# Mutating a minibinder against a tRNA methyltransferase domain

The surface covered by our binder ran along an exposed strand of the target, across the neighbouring loops and onto a helix, mixing hydrophobic patches with charged side chains. It belonged to a tRNA (guanine-N(1)-)-methyltransferase C-terminal domain-containing protein. All structures and outcomes here were computed, so they are plausible predictions that no experiment has checked.

Target sequence: MSLYIGLVHYPVYNRKCQRIASAITTLDLHDIARLARTYDVKKFYVITPLDDQQALAERVCRHWTKGYGANYNLHRKEAIELVDVVPTLEKAVNCIEKIEGETPLLVATDVCKQKYRSMSYKQARGIIQDGKCVILIFGTAWGLDKAVINQADYVLEPICGRTDYNHLSVRTAAAIILDRLAGRC

Starting binder, 66 residues: QPRESVKVKNLSEKAAKYYISRGQIKQDENGEYEFILDNEENLDIDALEFIEDEDGKFVLYDPFKQ

A model of the two together, with the target as the first chain:
């Protein structure tokens, strides 16, 4: 399986629909890394252009792969080892190209269904099961900037529950999506 | 060798007090502000936001500016 994931910290929207870079959180790093390990994701890219945020994320990763954390919790080490901190989505794509020898299919996620380039869970699961190289990207804060959505090859259909409440955390959304795409069922 | 701590620049006094009270930044011995990445006690607090200024530089979002 050649599945990759990316967590995009910039460009994303804040609550006021302003374009921002969101800060990295340790909760997202650990929880999404554990998801990546669980579903056989090859790498988890943390995407931020801010040097200070890159340094912070790399320090956390060093703590859990080589420092005190590595000796304390081996399961967390196995997950956090999948993390790679990169400045841009383009860099993540280039890294994947070097690993796989081909450009990955870029699949974005959004809370809104897209008019064009929408991809169903059945379609996405089929592509991944056929061994296609895919990067699945998630937005932090209030979602991916429109330019990032427009850059994507496809946008995965939103998670729909039984109500119109549509405010899942990125960690929860990633868990549901990865289970639908790469789960045994 | 780069420092392992990260500094915050150009922060208004009101915004600094706000972020300190939330455990998102702290003040070092030189009076400068640093980010706190591992703030697990404040899981309900939204992540810090950095917004581009007129020159394209990222600055910490100040919710008290109009």
């Amino acid at each position: 399986m050649s599945l990759y994931i990316g967590l995009v910290h910039y460009p994303v929207y804040n609550r006021k629909c302003q374009r921002i870079a969101s800060a990295i959180t340790t909760l997202d790093l650990h929880d999404i890394a554990r998801l990546a390990r669980t579903y056989d994701v090859k790498k988890f890219y943390v995407i931020t252009p801010l040097d200070d945020q890159q340094a912070l994320a790399e320090r956390v990763c060093r703590h859990w792969t080589k420092g005190y954390g590595a000796n304390y919790n081996l399961h967390r080490k196995e997950a956090i080892e999948l993390v790679d901190v990169v400045p841009t989505l383009e860099k993540a794509v280039n890294c994947i190209e070097k690993i796989e020898g081909e450009t990955p299919l870029l699949v974005a996620t959004d809370v809104c269904k897209q008019k064009y380039r929408s991809m169903s869970y059945k379609q996405a699961r089929g592509i991944i099961q056929d061994g296609k190289c895919v990067i699945l990207i998630f937005g932090t804060a209030w979602g991916l900037d429109k330019a990032v959505i427009n850059q994507a090859d496809y946008v995965l259909e939103p998670i729909c529950g039984r109500t119109d409440y549509n405010h899942l955390s990125v960690r929860t959304a990633a868990a549901i999506i990865l289970d639908r795409l790469a789960g045994r069922c | 060798q780069p420092r392992e701590s990260v500094k915050v620049k150009n922060l208004s006094e009101k915004a600094a007090k706000y972020y300190i009270s939330r455990g998102q930044i702290k003040q070092d011995e030189n009076g400068e502000y640093e980010f706190i990445l591992d703030n697990e006690e404040n899981l309900d607090i939204d992540a810090l936001e950095f917004i581009e200024d007129e020159d394209g530089k990222f600055v910490l979002y100040d919710p008290f500016k109009q």

Each mutant was made from, and compared with, the best design so far, which we will call the template. Mutations always refer to the binder.

## Glu49Ile and Ile51His

We began on the binder's third strand. Glu49 hydrogen-bonded to target Asn14 and touched Ile20, while Ile51 rested against target Gln18 and Ile20. The predicted effect was strongly negative. No reliable binding arrangement emerged; losing the hydrogen bond, the hydrophobic contact or both may have been responsible.

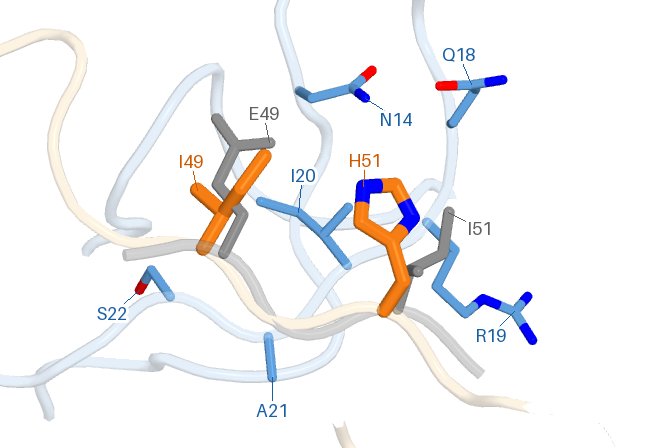
Glu49Ile and Ile51His beside target Asn14 and Gln18 through Ser22, with old side chains gray, new ones orange and target residues blue. Here and below, any dashes link polar atoms that lie close in one sampled model; the description keeps to bonds found in a majority of the models.

## Leu48Trp

Just before that strand, Leu48 made a backbone hydrogen bond with target Ala23. The modelled interface deteriorated, and the binder could not be placed with confidence. Tryptophan offers the same backbone groups, so its bulk was the likelier problem.

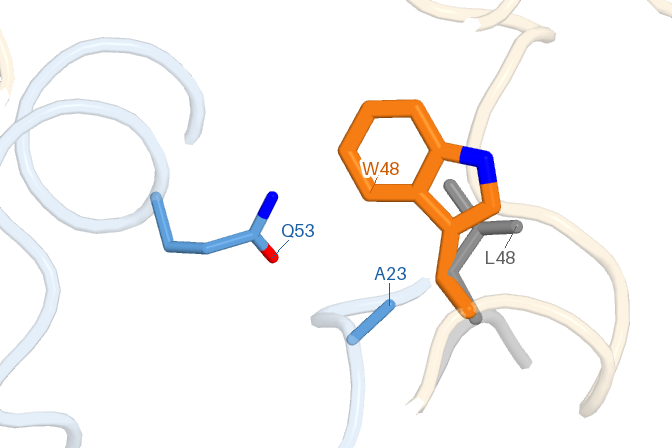
Leu48Trp with target Ala23 and Gln53.

## Pro2Leu and Lys7Leu

In the binder's N-terminal loop, Pro2 had no lasting contact and Lys7 only grazed target Asp52. The predicted effect was neutral, and the template stayed. Leu2 brushed target Asp51 and Pro87, Leu7 found no partner, and binder Asp38 left target Thr26.

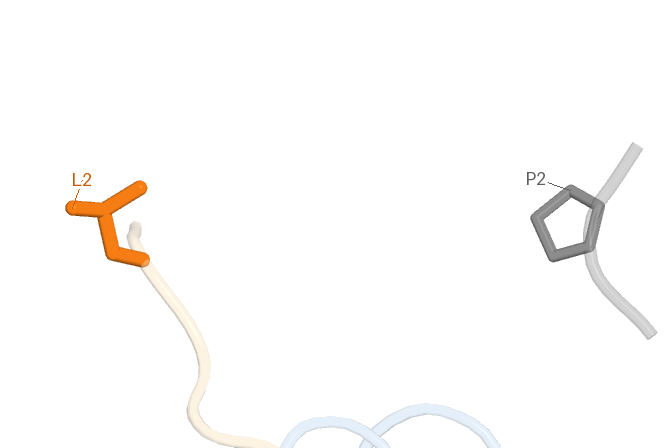
Pro2Leu, with the old binder laid onto the new pose and no target residue close enough to draw.

## Val6Ala

Val6, in the same loop, lay against Asp52 and Leu56 of a target helix. The modelled interface improved, and this mutant became the template. The binder shifted, setting Ala6 against target Leu50. Binder Glu4 gained a backbone hydrogen bond with target Asp51, and binder Asp38 a salt bridge with target Arg59, although packing on target Thr26 and Gln53 was lost. The smaller side chain probably permitted a better overall seating.

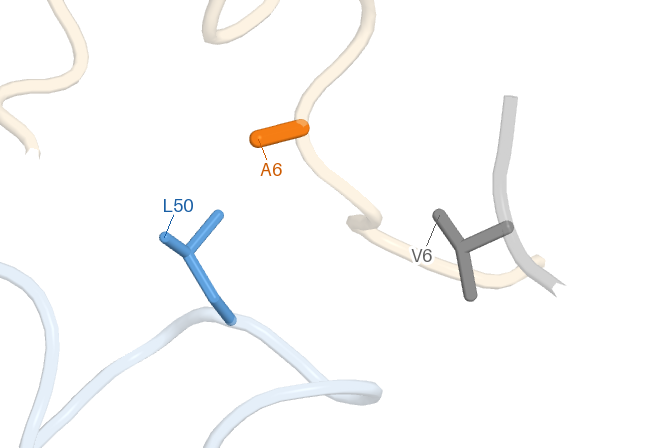
Val6Ala near target Leu50, with the old binder superimposed on the new pose.

## Leu37Tyr and Glu49Gln

Loop residue Leu37 now touched target Leu56, and Glu49 still met target Asn14 and Ile20. The predicted effect was positive, so both mutations were carried forward. Tyr37 spread across target Ala23, Asp52, Gln53 and Leu56, hydrogen-bonding to Asp52 and Gln53, while Gln49 kept the glutamate's partners. A ring with a polar tip seemed suited to this mixed surface, though neither mutation was tested alone.

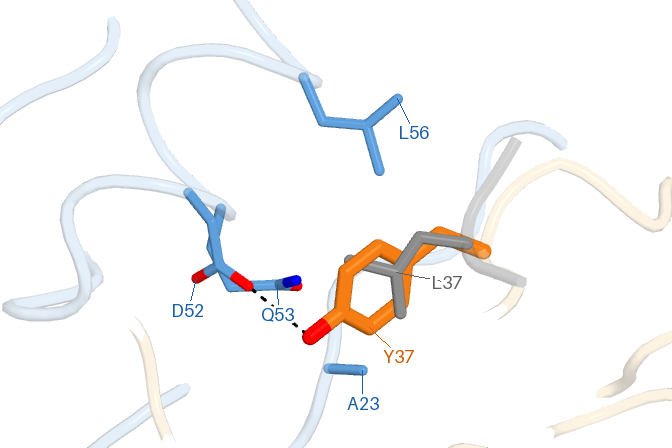
Leu37Tyr among target Ala23, Asp52, Gln53 and Leu56.

## Ile51Val

This mutation trimmed one carbon from Ile51, which leaned on target Gln18 and Ile20. The modelled interface was about as good as before, and isoleucine stayed. Val51 only skimmed target Arg19 and Ile20, and binder Tyr61 lost its hydrogen bond to target Gln18, suggesting that close contact with Gln18 mattered little.

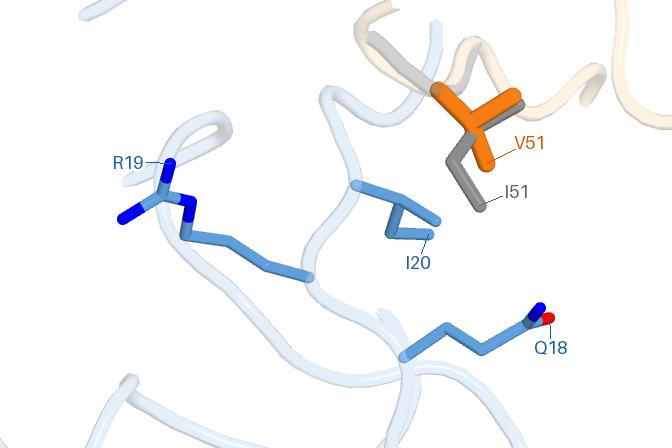
Ile51Val beside target Gln18, Arg19 and Ile20.

## Glu52Trp

Further along the strand, Glu52 formed a salt bridge with target Arg19 and both touched and hydrogen-bonded to target Tyr10. The modelled interface deteriorated sharply, leaving no trustworthy pose. A bulky, neutral indole presumably could not replace a carboxylate that complemented both a positive charge and a hydroxyl.

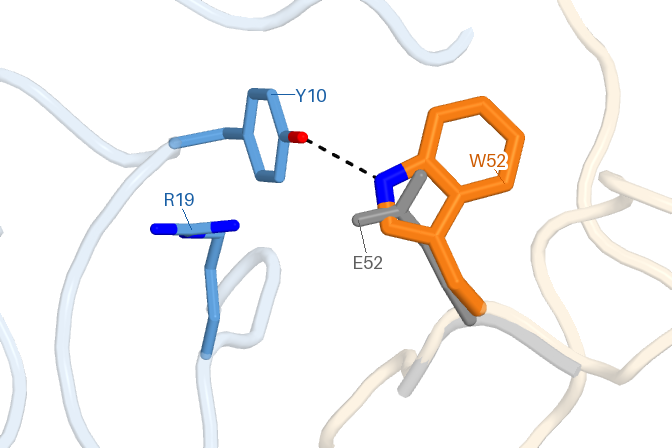
Glu52Trp with target Tyr10 and Arg19.

## Gln1His and Asp44Trp

Terminal Gln1 had no stable partner, and loop residue Asp44 sat near the like charge of target Asp28. The predicted effect was negligible, and neither mutation was kept. His1 reached target Pro87, while Trp44 made no persistent contact. Removing the possible repulsion brought no evident benefit.

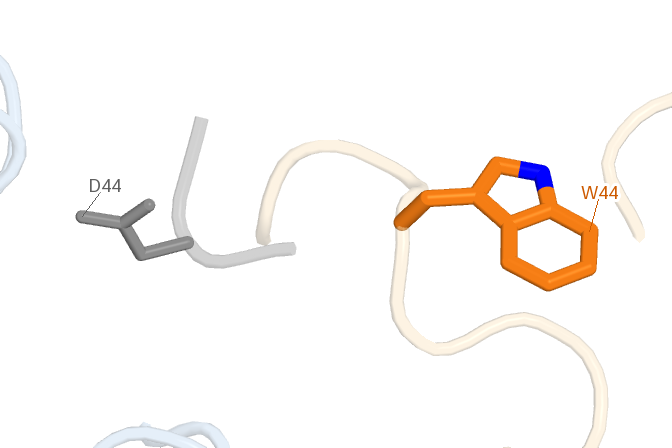
Asp44Trp, with the old binder overlaid on the new pose and no target residue within drawing range.

## Arg3Gln and Phe58Tyr

Arg3 lightly touched target Asp51. Phe58, on the fourth strand, nestled among target Tyr10, Ala21, Pro49 and Leu50. Here the predicted effect was negative. Tyr58 gained a hydrogen bond to target Tyr10 but lost Pro49, and binder Ile51 and Glu52 each lost some packing. The hydroxyl may have fitted this largely hydrophobic patch poorly.

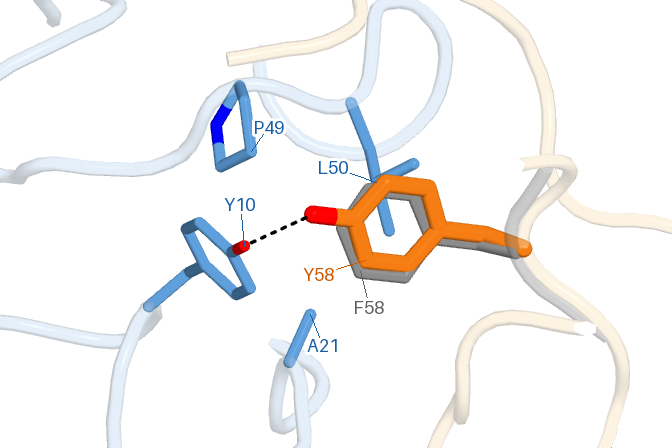
Phe58Tyr among target Tyr10, Ala21, Pro49 and Leu50.

## Tyr37Phe and Asp44Lys

Tyr37 hydrogen-bonded to target Asp52 and Gln53, and Asp44 remained near target Asp28. With both replaced, the modelled interface deteriorated. Phe37 lost those bonds and touched only target Asp52 and Leu56, while Lys44 found no steady partner despite its reversed charge. The tyrosine hydroxyl had probably helped position the ring, although the lysine could have contributed to the decline.

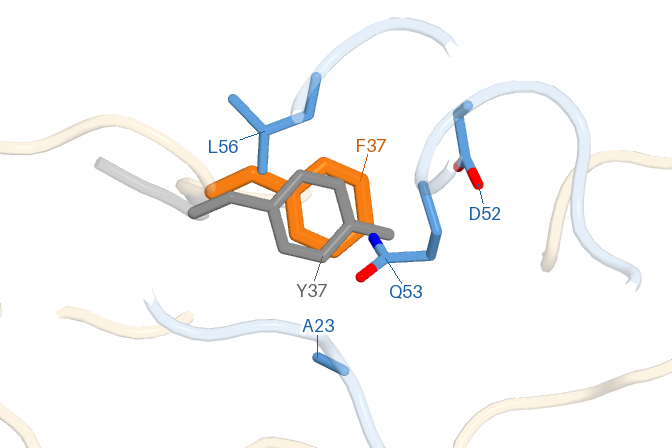
Tyr37Phe with target Ala23, Asp52, Gln53 and Leu56.

## Arg3Met and Phe50Leu

Arg3 grazed target Asp51, while Phe50, on the third strand, paired its backbone with target Ala21 and covered Ala21, Ala23 and Leu50. The pair had a large negative predicted effect. Met3 touched target Pro87. The new leucine kept the backbone bond but lost target Ala23, and binder Tyr37 stopped packing against target Ala23 and Gln53. The phenyl ring may have supported its neighbours' contacts.

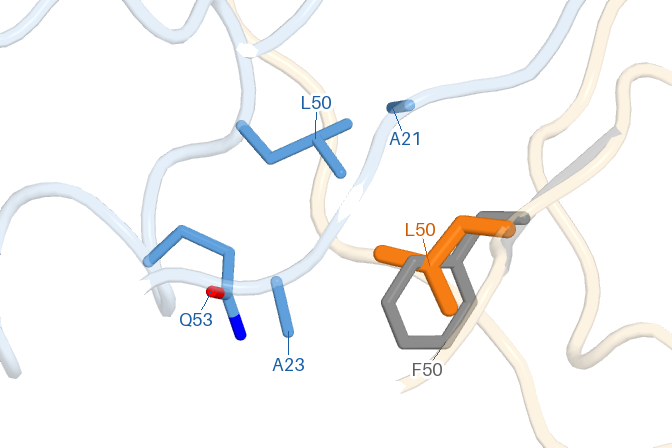
Phe50Leu with target Ala21, Ala23, Leu50 and Gln53.

## Arg3Val and Phe58Tyr

Arg3, at the edge of target Asp51, was again changed along with Phe58 in its hydrophobic patch. The modelled interface deteriorated. Val3 rested on target Asp51 and Tyr58 kept all the phenylalanine's partners, but binder Glu52 again lost its packing against target Tyr10. That recurring loss may have mattered, yet both Tyr58 mutants also lacked Arg3, so the cause remained open.

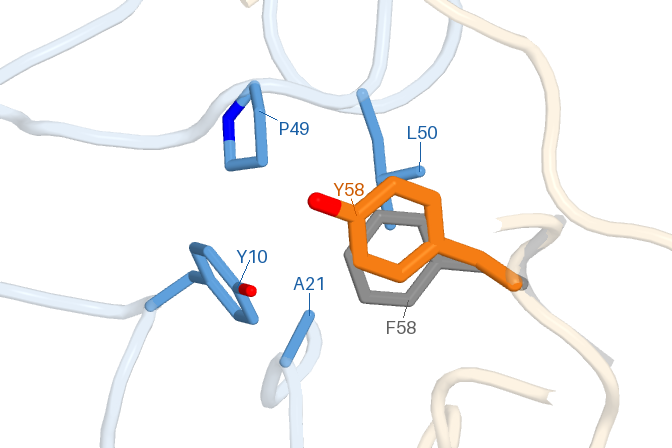
Phe58Tyr beside target Tyr10, Ala21, Pro49 and Leu50.

## Ile51Pro and Glu52Ala

Ile51 contacted target Gln18 and Ile20, and Glu52 held target Tyr10 and Arg19. The predicted effect was markedly negative. Pro51 retained only target Ile20, and Ala52 scarcely reached target Arg19. The missing carboxylate was a likely cause, though proline, with its constrained backbone, also suits strands poorly.

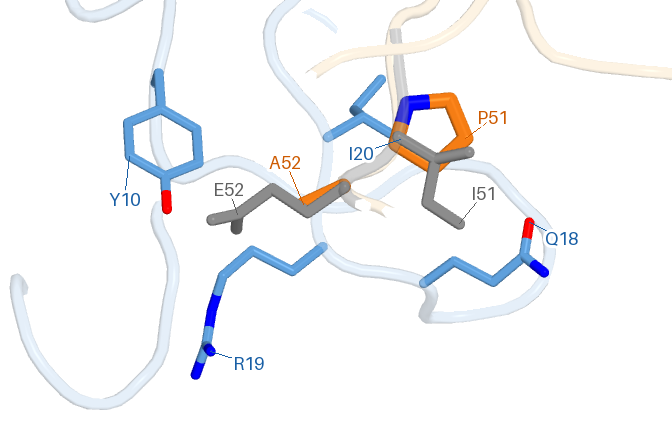
Ile51Pro and Glu52Ala with target Tyr10, Gln18, Arg19 and Ile20.

## Glu4Val and Ile45Lys

In separate loops, Glu4 made a backbone hydrogen bond to target Asp51, and Ile45 lay against target Trp142. The modelled interface improved, giving a new template. Val4 bonded backbone to backbone with target Asp51. Lys45 lay along target Ala141 and Trp142 and hydrogen-bonded to His167, and binder Asp44 gained a salt bridge with target Arg171. Lysine's hydrocarbon stem and charged tip plausibly suited this site, but either mutation could have brought the gain.

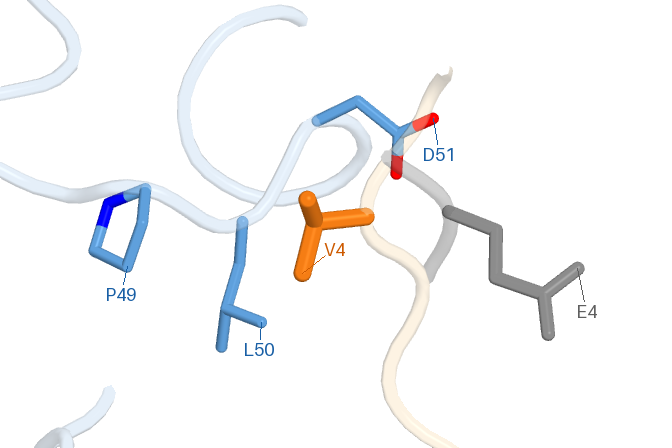
Glu4Val beside target Pro49, Leu50 and Asp51.

## Val4Ile and Phe50Leu

Val4 was bonded to the backbone of target Asp51, and Phe50 now covered target Ala21 and Leu50. The modelled interface deteriorated greatly. Both new residues kept those contacts, and Ile4 added target Pro49, so the local contacts did not explain the result. The cost may have lain elsewhere: binder Tyr37 lost its hydrogen bond to target Gln53, and binder Glu52 and Phe58 lost some packing.

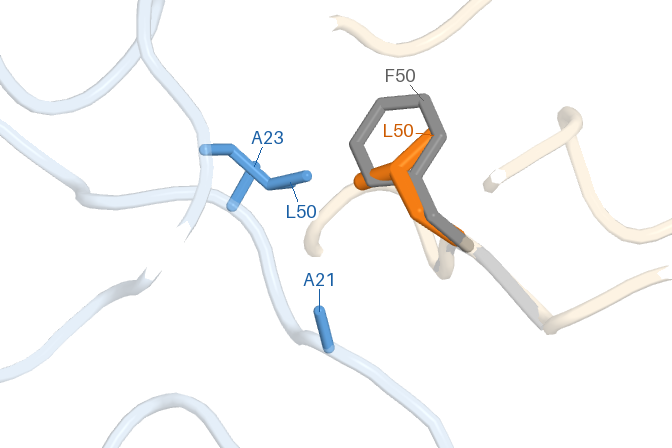
Phe50Leu near target Ala21, Ala23 and Leu50.

## Phe50Trp and Glu52Met

Phe50 sat over target Ala21 and Leu50, while Glu52 linked target Tyr10 and Arg19. A strongly negative predicted effect followed. Trp50 additionally reached target Ser22, Ala23 and Gln53, but Met52 merely brushed target Tyr10. The binder shifted, and its Val4 and Ala6 left their former partners. The larger ring may have displaced it just as the charged anchor disappeared.

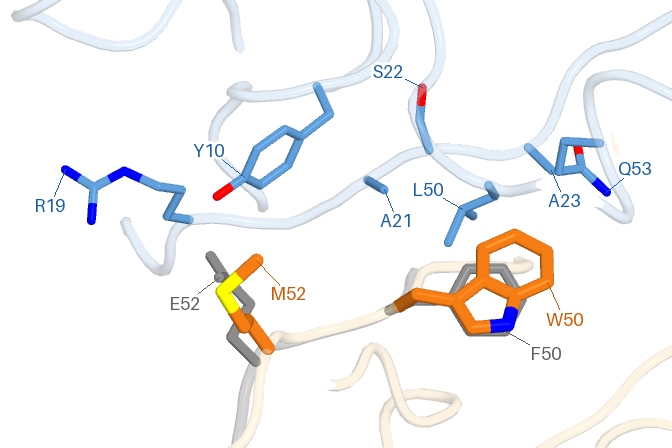
Phe50Trp and Glu52Met with target Tyr10, Arg19, Ala21 through Ala23, Leu50 and Gln53.

## Leu48Phe and Gln49Ser

Leu48 paired its backbone with target Ala23, and Gln49 hydrogen-bonded to target Asn14 while touching Ile20. The modelled interface deteriorated severely. Phe48 kept the backbone bond and settled onto target Ala23, while binder Tyr37 lost that contact and its bond to target Gln53. Ser49 no longer reached target Asn14. Crowding by the ring and the shortness of serine were both possible causes.

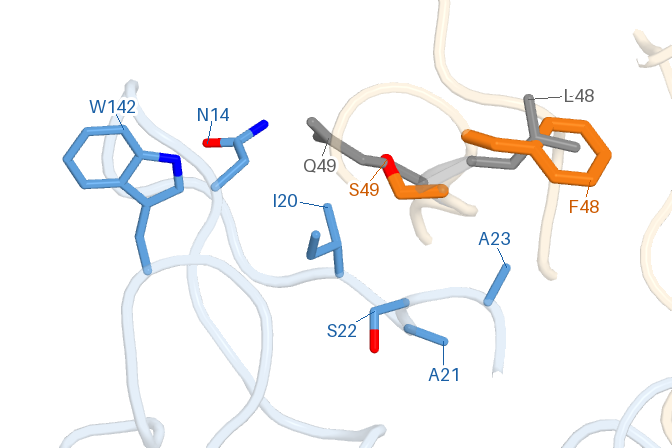
Leu48Phe and Gln49Ser with target Asn14, Ile20 through Ala23, and Trp142.

## Glu4Val, Val6Ala, Leu37Tyr, Ile45Lys and Glu49Gln together

The best design carried these five mutations. Its modelled interface was greatly improved over the start and was predicted with confidence.

Final sequence: QPRVSAKVKNLSEKAAKYYISRGQIKQDENGEYEFIYDNEENLDKDALQFIEDEDGKFVLYDPFKQ

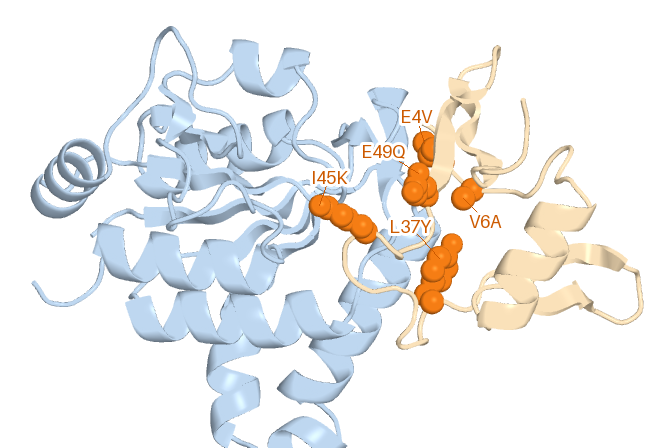
The whole final complex, with the target pale blue, the binder pale orange and side chains that differ from the start as orange spheres.

So what did this target want from a binder? The predictions favored backbone pairing of binder positions 48 and 50 with target Ala23 and Ala21. Along that stretch, they favored a polar side chain at 49 long enough to reach target Asn14, phenylalanine at 50, isoleucine or valine at 51, and glutamate at 52 facing target Tyr10 and Arg19.

Around this core, the preferred binder had a small residue at 6, tyrosine at 37 to bond with the target helix, and phenylalanine at 58 on the hydrophobic patch. Lysine at 45, beside target Trp142 and His167, was favored together with valine at 4.

The predictions argued against aromatic bulk at binder position 48, leucine or tryptophan at 50, tyrosine at 58, and removing the carboxylate at 52 or the hydroxyl at 37, although much of that evidence came from paired mutations. Extra contacts at one position often failed to help when neighbouring anchors were lost.